Scientist: The starting design is a 65-residue minibinder against a fimbrial protein from an unclassified Picosynechococcus.

Target: MRSHNFFNSKSAKLIIGGTIFVSAITAANFTMLSAYADPTDANDVASFSGTVDAQCAIKTSAGFDATAVDYTPDNVTVLENTGLSASDQIDFDCNSETVNISLTNITATSPTSTNTGADTLESSVSHTFTQSINGAGATAFSDGSGNNLTGEITDANGDISLVIASAWSTTADELVAGAYSASVTVDITAQ

Starting design: SAQEEFEDSIMGLPDAEVHAAIYLKVQKEMKEQGIPQTPESRKRLKKEANKRFRAFMKKRKKALQ

How does it sit?

Colleague: Every structure and outcome here is computed, not measured. The binder's second helix lies across the target's strands, with H19 hydrogen-bonding to target S87, and Y23 and Q27 to target Q89. On its third helix, R42 forms a salt bridge with target D91, and K46 with target D65 and D88.

Scientist: What about A20L? That second-helix alanine only grazes target S87, T130, A138 and A165.

Colleague: This design is a much better predicted binder and becomes the running best. Leucine reaches target T130, Q131, S132, A138, V163 and A165, probably filling a partly hydrophobic space that alanine leaves empty.

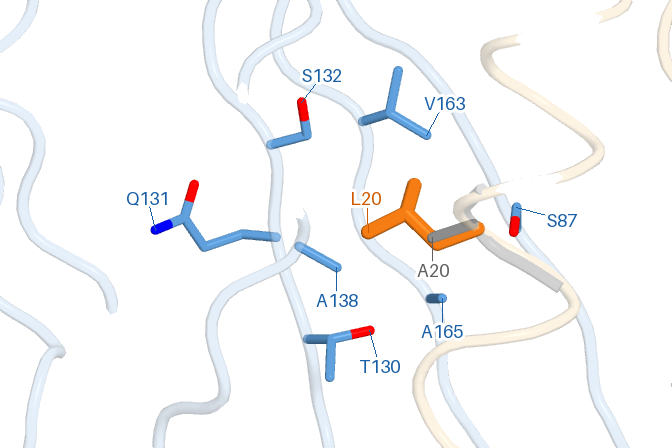
A20L near target T130, V163 and A165, with the old side chain gray, the new one orange and target residues blue. These views use one predicted model apiece and draw its polar contacts as dashes; the text follows the consensus of the predictions, so the two can differ.

Scientist: And L20V, R54V and K62A together? L20 occupies that patch, third-helix R54 touches target T72, and K62 has no lasting contact.

Colleague: The result is a far poorer predicted binder, with no reliable placement on the target. Valine may be too short, but the edits can't be separated.

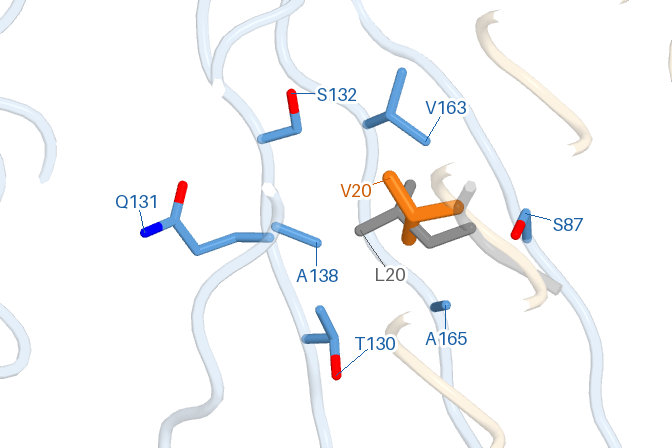
L20V near target T130, V163 and A165.

Scientist: What does Q27R do? The second-helix glutamine hydrogen-bonds to target Q89 and S161.

Colleague: It gives a better predicted binder, so the running best now carries L20 and R27. Arginine keeps both hydrogen bonds and also lies against Q89, so its extra length probably adds useful contact.

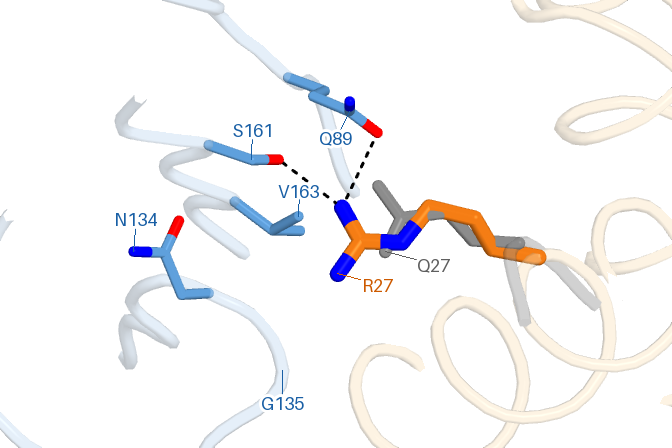
Q27R near target Q89 and S161.

Scientist: How about A16H, K46R and R54Y? Second-helix A16 touches target T128, K46 pairs with target D65 and D88, and R54 meets target T72.

Colleague: That makes a much poorer predicted binder, whose position is too uncertain to read. Bulkier side chains might crowd the interface, though no edit is isolated.

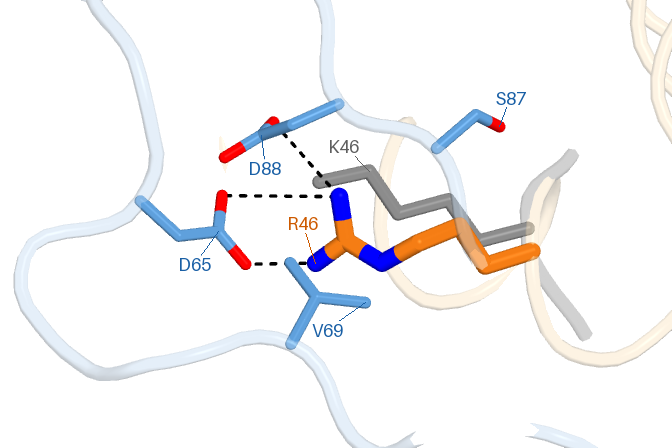
K46R near target D65 and D88.

Scientist: What about D15E, L20I and R54K? Second-helix D15 sits near the like-charged target D74, L20 fills its patch, and R54 rests on target T72.

Colleague: Together they yield a better predicted binder, and all three join the running best. E15 now touches D74, despite their shared charge. I20 contacts target Q131, A138, V163 and A165, while K54 stays on T72. Binder E17 loses contact with A138. This design alone can't apportion the credit.

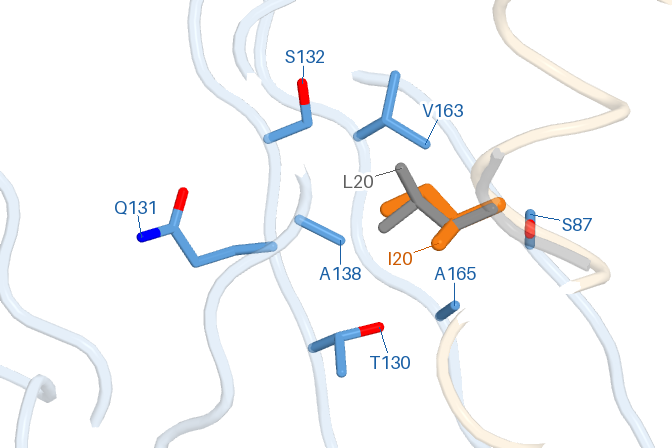
L20I near target Q131, A138, V163 and A165.

Scientist: Suppose I20L comes alone, replacing the isoleucine against target Q131, A138, V163 and A165?

Colleague: It is about as good a predicted binder, and I20 stays. Leucine regains target T130 and S132, and binder E17 meets A138 again. Either large aliphatic side chain apparently fills the space well enough.

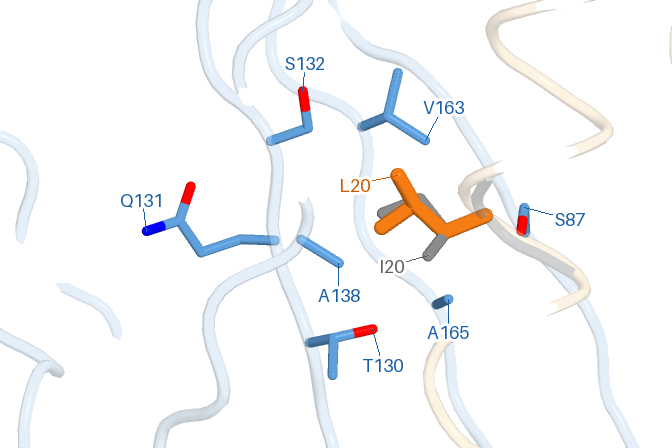
I20L near target T130, S132 and V163.

Scientist: And P14N, E15D and I20L? P14 is in a binder loop with no regular contact, E15 touches target D74, and I20 sits in its patch.

Colleague: This one is a far poorer predicted binder. N14 brushes target T128 and T130, and L20 and binder A16 and E17 gain contacts, but D15 no longer touches D74. Since I20L alone is neutral, suspicion falls on the other two.

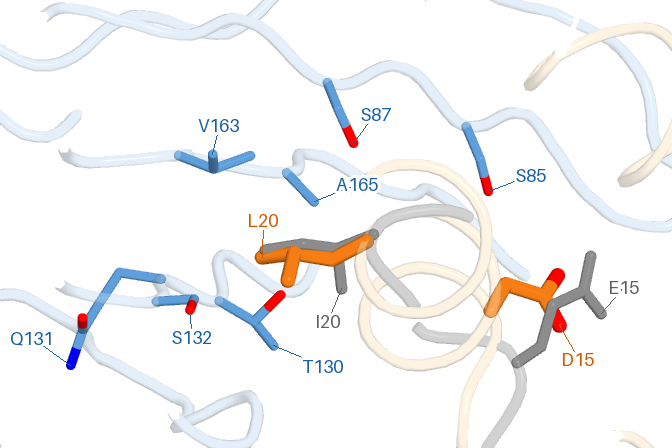
I20L and E15D, with target S85, T130 and V163 among the residues drawn.

Scientist: Then what of E15D alone, shortening the side chain that lies against target D74?

Colleague: Again, a much poorer predicted binder. Aspartate keeps the unfavorable charge pairing and loses the direct contact. Glutamate's extra carbon may let it touch D74 while angling its charge away. It also generally suits helices better.

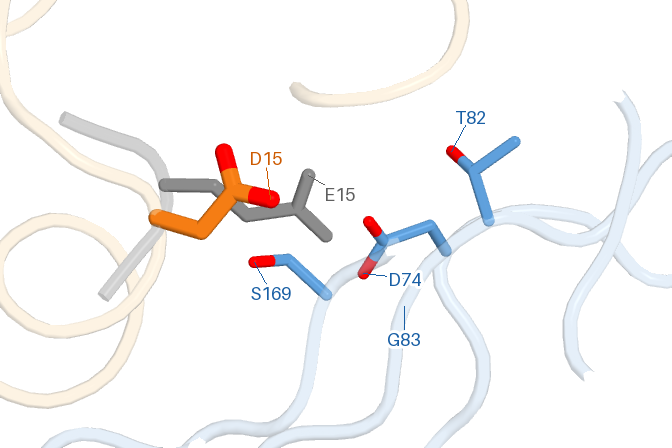
E15D near target D74, T82 and G83.

Scientist: What about P14N, I20L and K54R? P14 has no stable partner, I20 meets the patch around target V163, and K54 touches target T72.

Colleague: They produce a poorer predicted binder. N14 skims target T128 and T130, L20 and binder A16 and E17 gain contacts, and R54 still touches T72. Those contacts don't explain the decline.

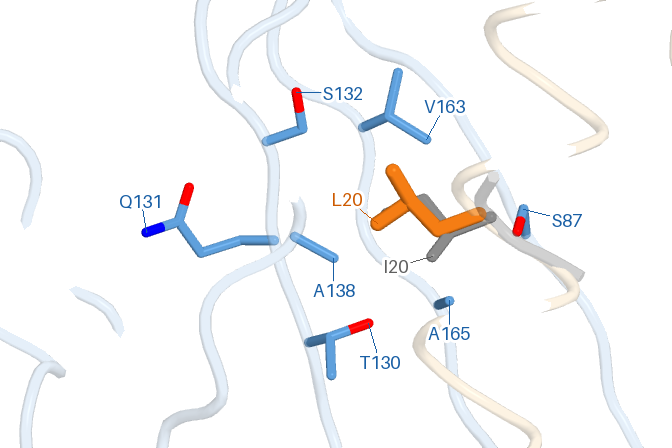
I20L near target T130, V163 and A165.

Scientist: And K54R by itself, swapping the lysine on target T72?

Colleague: The design is a far poorer predicted binder, a larger drop than with P14N and I20L alongside, so the effects don't simply add. Arginine has the same charge and still touches T72, leaving the preference for lysine unexplained.

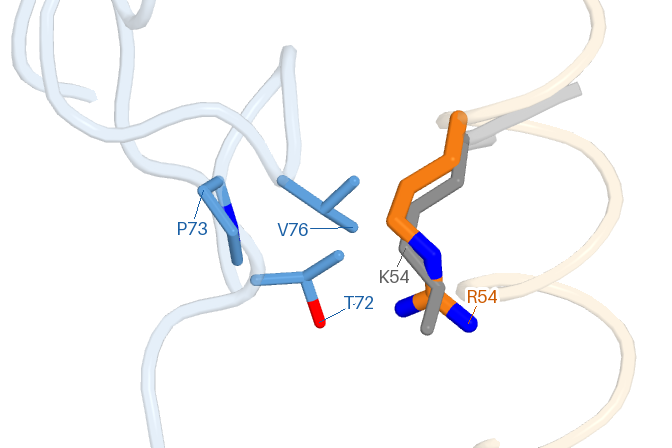
K54R near target T72, P73 and V76.

Scientist: What happens with A21S, at a second-helix position with no persistent target contact?

Colleague: Predicted binding is essentially unchanged, and A21 stays. Serine finds no steady partner either, which is probably why it matters so little.

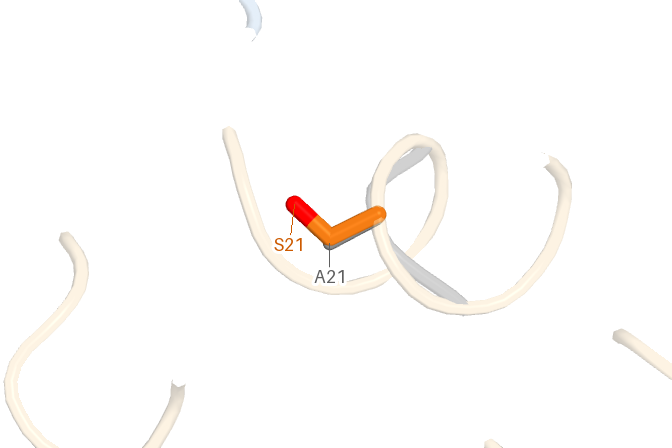
A21S, with no target residue close enough to draw.

Scientist: How about A16V, Q37E and P39Y? A16 touches target T128, loop residue Q37 grazes target Q89, and third-helix P39 rests on target S61.

Colleague: A poorer predicted binder results. V16 adds target A167, but E37 brings negative charge near target D91, and Y39 loses S61. Repulsion or the lost contact could outweigh the gain, though neither is isolated.

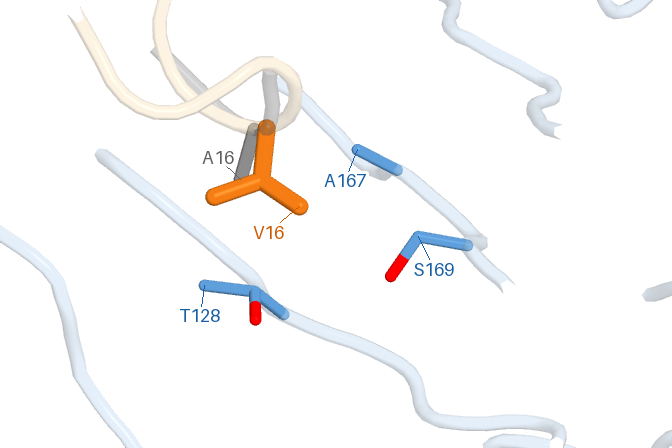
A16V near target T128 and A167.

Scientist: And Y23K? The tyrosine lies against target S87, Q89 and V163, and hydrogen-bonds to Q89.

Colleague: That leaves a much poorer predicted binder with no dependable pose. A flexible, charged lysine probably can't replace a broad ring that covers the strands and positions a hydroxyl.

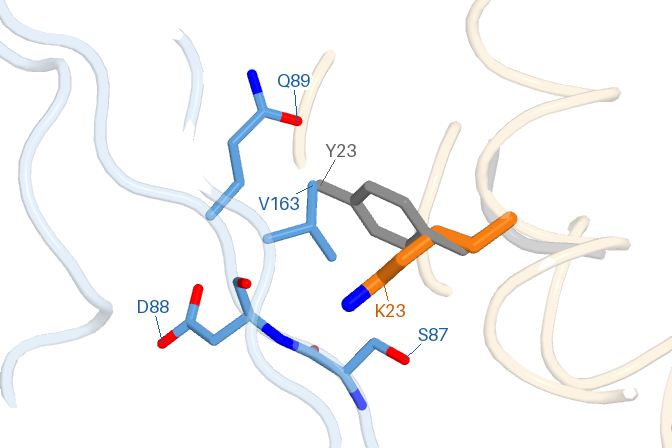
Y23K laid onto the earlier design's pose, near target S87, Q89 and V163.

Scientist: What about R27W? The arginine hydrogen-bonds to target Q89 and S161 and lies along Q89.

Colleague: It is a comparable predicted binder, so R27 stays. Tryptophan loses the hydrogen bonds but rests against both residues, and binder L24 picks up target S132. Broad surface contact seems able to compensate.

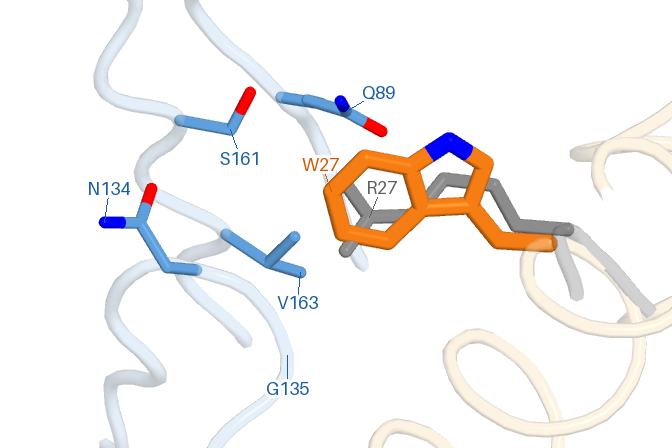
R27W near target Q89 and S161.

Scientist: And R27N, replacing that same arginine at target Q89 and S161?

Colleague: Here we get a far poorer predicted binder. Asparagine keeps only the hydrogen bond to Q89, although binder L24 again gains target S132. Taken with glutamine, arginine and tryptophan, this suggests the position rewards reach and size.

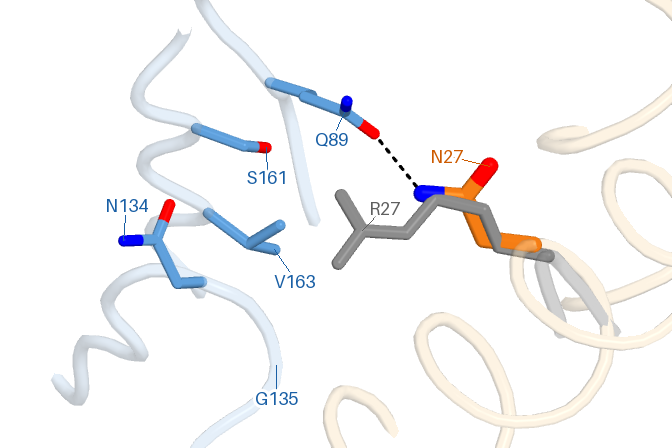
R27N near target Q89 and S161.

Scientist: Which design is best overall?

Colleague: The one carrying D15E, A20I, Q27R and R54K. It is a much better predicted binder than the start, with a confidently modelled interface.

Final design: SAQEEFEDSIMGLPEAEVHIAIYLKVRKEMKEQGIPQTPESRKRLKKEANKRFKAFMKKRKKALQ

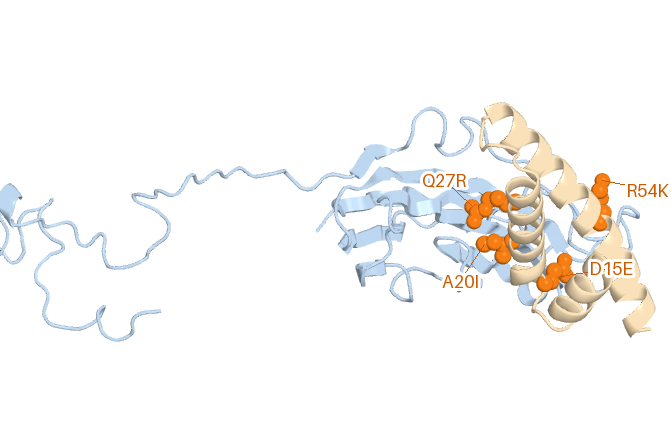
The final complex, with the target pale blue, the binder pale orange and side chains that differ from the start as orange spheres.

Scientist: So what does this target want from a binder?

Colleague: The predictions favor isoleucine or leucine at binder position 20, against target A138, V163 and A165. They favor tyrosine at 23 over target S87, Q89 and V163, and arginine or tryptophan at 27, reaching target Q89 and S161. Glutamate is preferred at 15 beside target D74, and lysine at 54 on target T72. The final model also keeps H19's hydrogen bond and the salt bridges of R42 and K46, though no design changes any of them alone.

The predictions disfavor alanine at 20, lysine at 23, asparagine at 27, aspartate at 15 and arginine at 54. More tentatively, since they appear only in combinations, they count against extra bulk at 16 and negative charge near target D91.